User: The target is a DUF4065 domain-containing protein.

Target sequence: MDTFDGILLLLYCKGDAHIGRIALQKLVYVAGHKIPTLEIPQYKLQYYGPFSEKLGRILERLVSTSFVTENMTPGGHYESYDYSLNDDGVDISNDLKRKPEYMTIKSFMDVCQETCNFDVAALSYASKILYLMADRSYDDAVLDAKKSDWGLYRGDIKTGIKTLQRLNLVKH

Starting minibinder sequence: DEERRETIIHILRSVINAQAIGGHLSPELIEDMIETLKRIAKNTKSAVIRRLANKFLPILKKALKEAREALAE

In silico complex, binder last:
Amino acid sequence: MDTFDGILLLLYCKGDAHIGRIALQKLVYVAGHKIPTLEIPQYKLQYYGPFSEKLGRILERLVSTSFVTENMTPGGHYESYDYSLNDDGVDISNDLKRKPEYMTIKSFMDVCQETCNFDVAALSYASKILYLMADRSYDDAVLDAKKSDWGLYRGDIKTGIKTLQRLNLVKH
Amino acid sequence: DEERRETIIHILRSVINAQAIGGHLSPELIEDMIETLKRIAKNTKSAVIRRLANKFLPILKKALKEAREALAE
């Protein structure tokens, strides 16, 4: 499944949840680790964890071609934007529900909603742990992720770990 | 009409993926995509598929102009 299709199905399955630019970046990264047949672009570690410029550009093109709506969230929110499918985006995505990955993506989104409610801090810790595990142990990755000074609240890393454990991506 | 929707999604995916890496599809491929969308819009009985095909035509015409300009450089 192409990254383009994955973005559409993730947004299709999000329902009324608020998912901003940073959260979507992390969500796609974690989804790519859970769903082996989902293609994700190359990610680089940045200040708030893994980030992909290509994913950002795909999202921007979906907004500029009017298949995805970008809404500004007022009032000092952690993320400035919220993304959802418009009617045309839903119409082009309806056929993608036939792909074998759809039920897995839906289940993945349900787990993320139930554990972290797509919280950007929790997803940022979850994705950073997965990124660091490419070249170190889970325990060392958690230790390194705890050193991050993101202005995040107590328990956000525990919430991110709970999401990863529920997805069976890390040990319990 | 499911095949026509799948064709529209394939065209969208191809154009957006090329643009995401700063590239262009060949003008010949974009011209074929434009002809395909015109045929879909003319022949489909689905109002949804006709709307999507017609929404995409100006997007592809812009992409064609940009692809021709890139080759002229």
């Amino acid at each position: 499944m192409d990254t383009f299709d994955g973005i559409l199905l993730l947004l299709y399955c999000k329902g009324d949840a608020h998912i901003g630019r940073i959260a979507l970046q992390k969500l796609v990264y974690v989804a790519g680790h859970k769903i082996p047949t989902l293609e994700i672009p190359q990610y680089k570690l940045q200040y708030y964890g893994p980030f992909s410029e290509k994913l950002g550009r795909i999202l921007e093109r979906l907004v500029s071609t009017s298949f995805v709506t970008e809404n500004m969230t007022p009032g000092g929110h952690y993320e400035s934007y919220d993304y959802s499918l418009n009617d045309d985006g839903v119409d082009i995505s309806n056929d993608l529900k036939r792909k074998p990955e759809y039920m897995t993506i839906k289940s993945f989104m349900d787990v993320c909603q139930e554990t972290c409610n797509f919280d950007v801090a929790a997803l940022s810790y979850a994705s950073k742990i997965l990124y660091l595990m490419a070249d170190r142990s889970y325990d060392d990755a958690v230790l390194d992720a705890k050193k991050s000074d993101w202005g995040l609240y107590r328990g956000d890393i525990k919430t991110g770990i709970k999401t990863l454990q529920r997805l069976n991506l890390v040990k319990h | 009409d499911e095949e026509r929707r799948e064709t529209i999604i394939h065209i969208l995916r191809s154009v957006i993926n090329a643009q995401a890496i700063g590239g262009h599809l060949s003008p010949e491929l974009i011209e074929d995509m434009i002809e395909t969308l015109k045929r879909i819009a003319k022949n489909t009985k689905s109002a949804v598929i006709r709307r999507l095909a017609n929404k995409f035509l100006p997007i592809l015409k812009k992409a064609l102009k940009e692809a021709r300009e890139a080759l002229a450089e």

Every structure and effect here comes from computational prediction, with nothing measured in a lab. What does the binder mutation A20N do?

Expert: It is expected to reduce affinity sharply. The binder's A20, in helix 1, hydrogen-bonds through its backbone to the target's R57, and with asparagine the binder cannot be placed reliably. A backbone this close to the target may leave little room for a larger side chain.

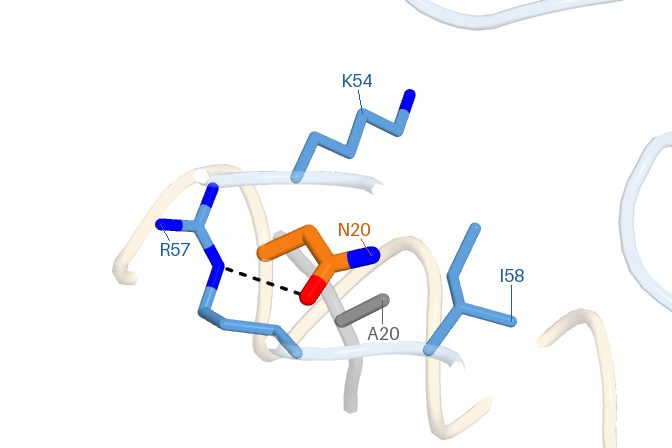
A20N is shown near the target's K54, R57 and I58, with the old side chain gray, the new one orange and target residues blue. The close-ups each come from a single predicted structure, whose polar contacts are dashed; the text counts only contacts that most of the models share.

User: What about A20L together with K55Y?

Expert: This is a large predicted loss, with no dependable binding arrangement. Leucine adds bulk at position 20, while tyrosine replaces a helix 3 lysine that forms a salt bridge with the target's D88, hydrogen-bonds to its S66 backbone and lies against its F67. Either mutation could be responsible.

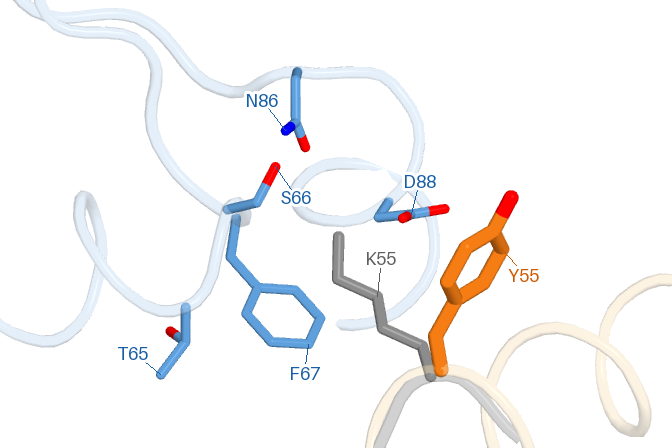
K55Y is overlaid on the earlier pose, beside the target's T65, S66, F67, N86 and D88.

User: How do E6H and Q19K fare?

Expert: Predicted affinity decreases steeply. In helix 1, E6 only grazes the target's D95, whereas Q19 rests against the target's R61 and hydrogen-bonds to it. Lysine might be repelled by that arginine, but the variant's placement is uncertain and the two effects cannot be separated.

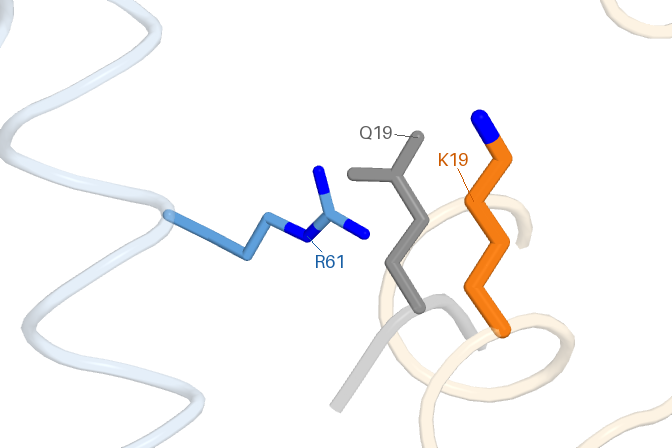
Q19K appears beside the target's R61.

User: And R5T with R13P?

Expert: The pair is expected to reduce affinity greatly. The binder's R5 contacts the target's D91 and D95, while R13 lies against the target's D2 and F4 and pairs with its D5. The binder now sits differently, and neither replacement keeps a stable contact. Proline may also distort helix 1.

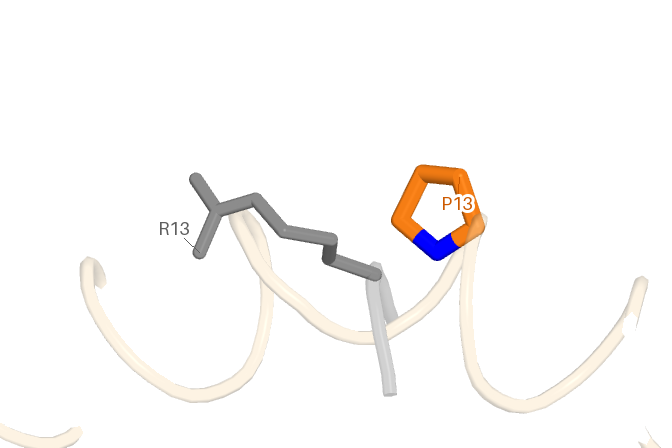
R13P is shown with the old binder superimposed on the new pose.

User: What happens with A20E?

Expert: A large loss is predicted. The starting arrangement, with its backbone hydrogen bond to the target's R57, gives way to an unreliable one, even though the target's K54 and R57 offer opposite charges nearby. Together with asparagine and, less directly, leucine, this suggests a size limit at position 20.

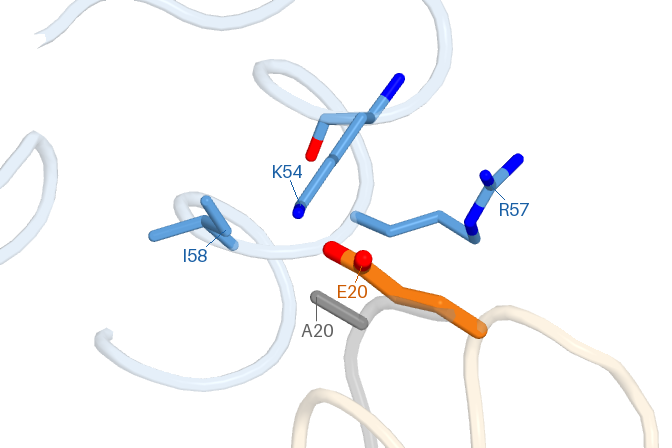
A20E is drawn with the target's K54, R57 and I58.

User: What about I16E and L52Q?

Expert: Predicted affinity decreases greatly. I16, in helix 1, nestles among the target's F4, I58, R61 and L62, and L52, in helix 3, meets the target's D88 and I92. With both made polar, no convincing complex emerges. Burying a charge in the largely hydrophobic patch is probably costly, though L52Q may contribute.

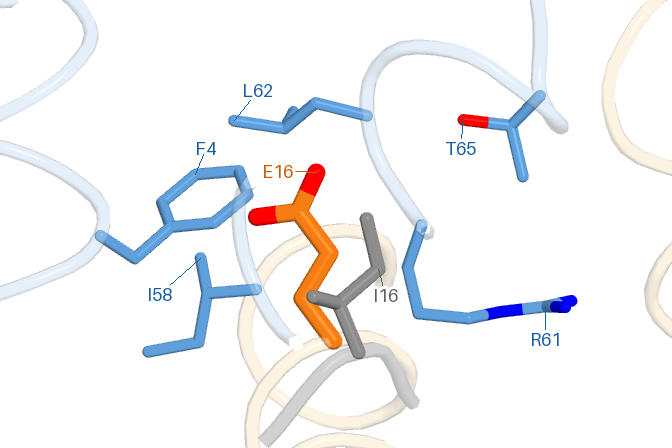
I16E is overlaid on the earlier pose, among the target's F4, I58, R61, L62 and T65.

User: What does L12Y do?

Expert: It brings a large predicted loss, so the starting sequence remains the best design so far. L12, in helix 1, fits against the target's F4 and F67, whereas the tyrosine variant has no clear placement. The space by those rings may not accept a bulkier side chain with a polar tip.

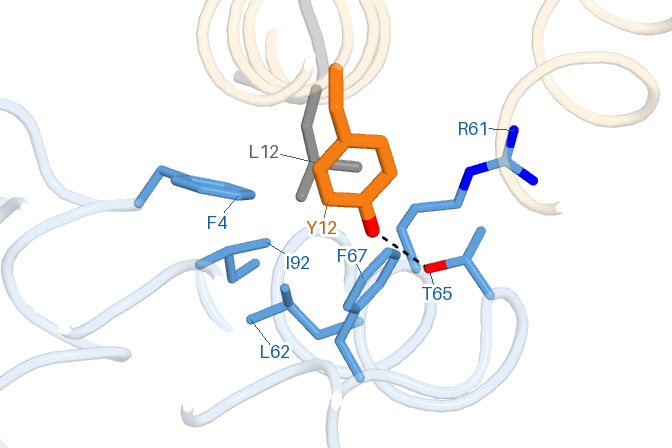
L12Y is shown with target residues including F4, L62, F67 and I92.

User: How about R5M?

Expert: It is expected to enhance affinity greatly, and becomes the best design so far. Methionine gives up arginine's hydrogen bond to the backbone of the target's D91 but still lies against its D95. Further along helix 1, I9 now reaches the target's L96 and A20 its I58. A flexible, uncharged side chain may let the whole helix settle more closely.

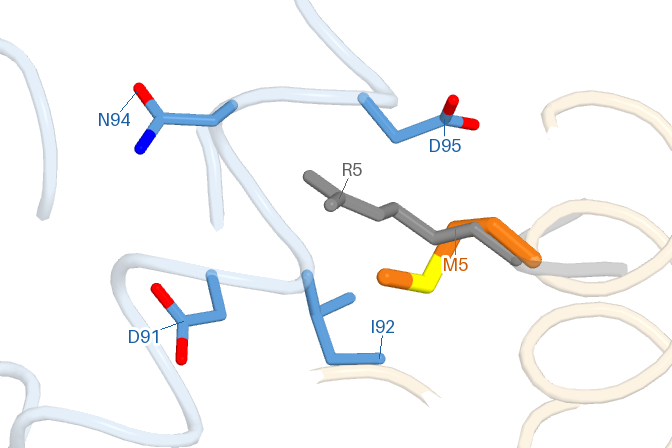
R5M appears near the target's D91, I92, N94 and D95.

User: What do I11A and I21D do on that background?

Expert: Predicted affinity increases, and both helix 1 mutations are carried forward. I21 simply leans on the target's K54, whereas D21 forms a salt bridge with it. Position 11 has no lasting target contact before or after. The charge pair is a plausible explanation, but an indirect effect of I11A cannot be excluded.

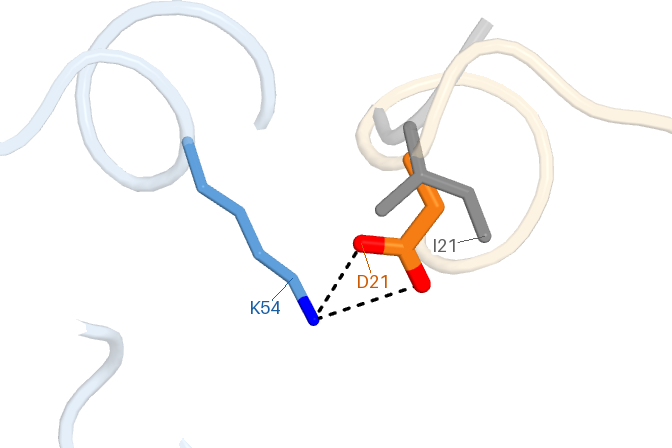
I21D is drawn beside the target's K54.

User: And R13L?

Expert: Predicted affinity decreases sharply against the best design so far. Arginine's salt bridge to the target's D5 and its contacts with the target's D2 and F4 disappear, and the binder shifts, leaving leucine without a steady partner. Since leucine suits helices, losing arginine may also explain the R13P variant, even without helix distortion.

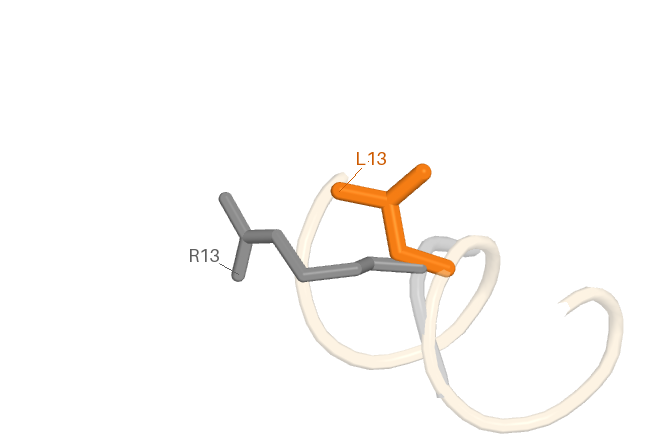
R13L is shown with the old binder aligned to the new pose.

User: What about L12N plus Q19L?

Expert: The result is a large predicted loss. In the best design so far, L12 touches the target's F4 and F67, and Q19 rests on its R61. The variant cannot be positioned with confidence. Polar asparagine seems a poor partner for two aromatic rings, although Q19L could share the blame.

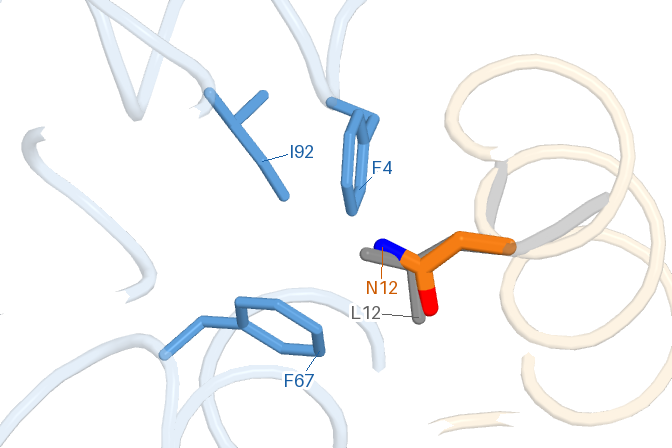
L12N appears with the target's F4, F67 and I92.

User: How do E2D and I59S fare?

Expert: Predicted affinity is essentially unchanged, and neither is kept. Shortening E2, in helix 1, removes its salt bridge to the target's R98 and leaves a negative charge near the target's D95. In helix 3, I59 rests on the target's T65, which serine only brushes. The binder's K55 gains a hydrogen bond to the target's S66, which may compensate, or these outer contacts may matter little.

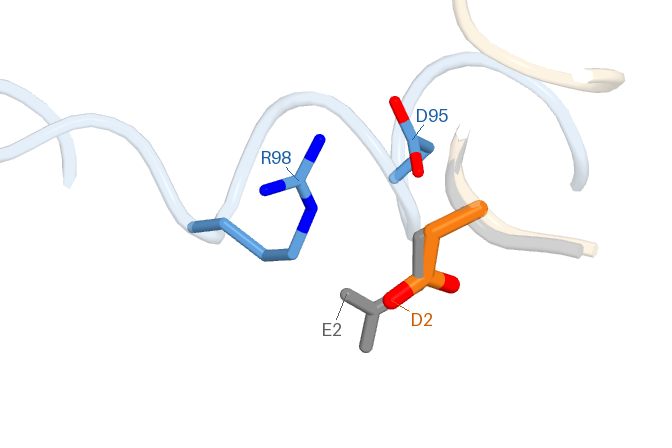
E2D is shown near the target's D95 and R98.

User: What does R51Y do?

Expert: It is expected to reduce affinity greatly. R51, in helix 3, forms salt bridges with the target's D88 and D91. Tyrosine, in an altered binding arrangement, contacts the target's F67, D88 and I92 and hydrogen-bonds to that D88. These contacts apparently cannot replace a positive charge facing two acidic residues.

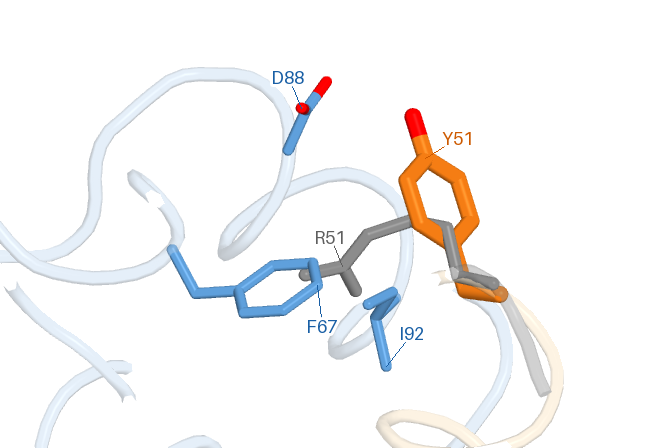
R51Y is drawn with the target's F67, D88 and I92, with the old binder laid onto the new pose.

User: And D21I with R51P?

Expert: This is a predicted loss, so the best design so far stands. Isoleucine still touches the target's K54 but forms no salt bridge, and proline loses the bridges to the target's D88 and D91. Both mutations may cost something. The contacts don't explain why the drop is milder than with R51Y.

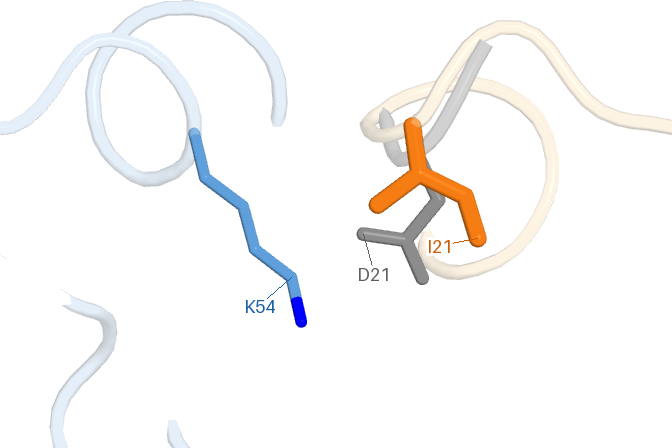
D21I appears next to the target's K54.

User: What about F56V?

Expert: It gives a predicted gain and is kept. F56, in helix 3, lies against the target's F67 in the starting design but has no persistent target contact by this stage, and valine only skims that ring. So faint a contact does not explain the gain, though a smaller side chain might ease crowding.

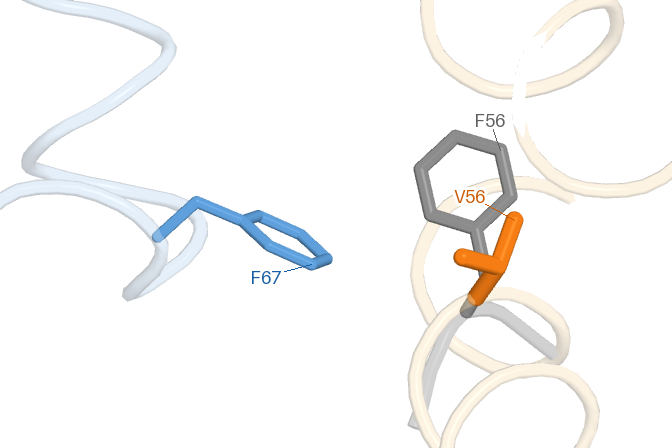
F56V is shown beside the target's F67.

User: Which design ranks best overall?

Expert: The one carrying R5M, I11A, I21D and F56V, whose predicted affinity is far above that of the start and whose interface is modelled with confidence.

Its sequence: DEERMETIIHALRSVINAQADGGHLSPELIEDMIETLKRIAKNTKSAVIRRLANKVLPILKKALKEAREALAE

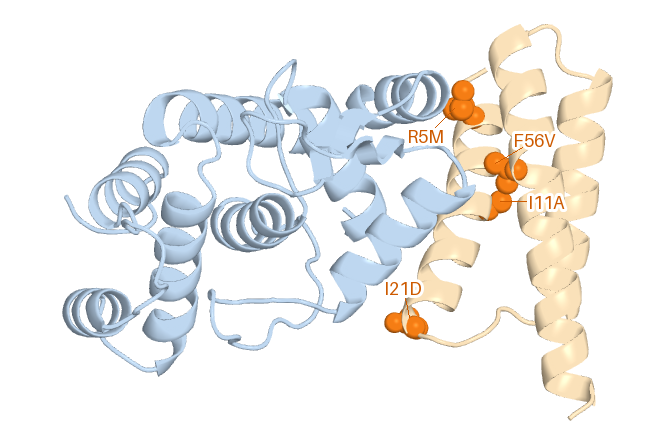
The whole final complex shows the target in pale blue and the binder in pale orange, with side chains that differ from the start as orange spheres.

User: What does this target want from a binder?

Expert: The predictions favor a hydrophobic center bordered by matched charges. The binder's I9, L12, I16 and L52 cover the target's F4, I58, L62, F67, I92 and L96, a surface that appears to suit medium-sized aliphatic side chains. Around it, the binder's R13 pairs with the target's D5, and R51 with the target's D88 and D91. Replacing either arginine alone brings a large predicted loss. The binder's D21, K55 and Q19, facing the target's K54, D88 and R61 respectively, also look useful, though that evidence comes only from paired mutations.

Elsewhere on the binder, the predictions prefer methionine to arginine at position 5, a small alanine at 20, and valine to phenylalanine at 56, while positions 2 and 59 seem more tolerant. They argue against larger side chains at 20, tyrosine at 12 and loss of positive charge at 13 or 51. With less certainty, they also disfavor polar residues in the hydrophobic center and proline in either contacting helix.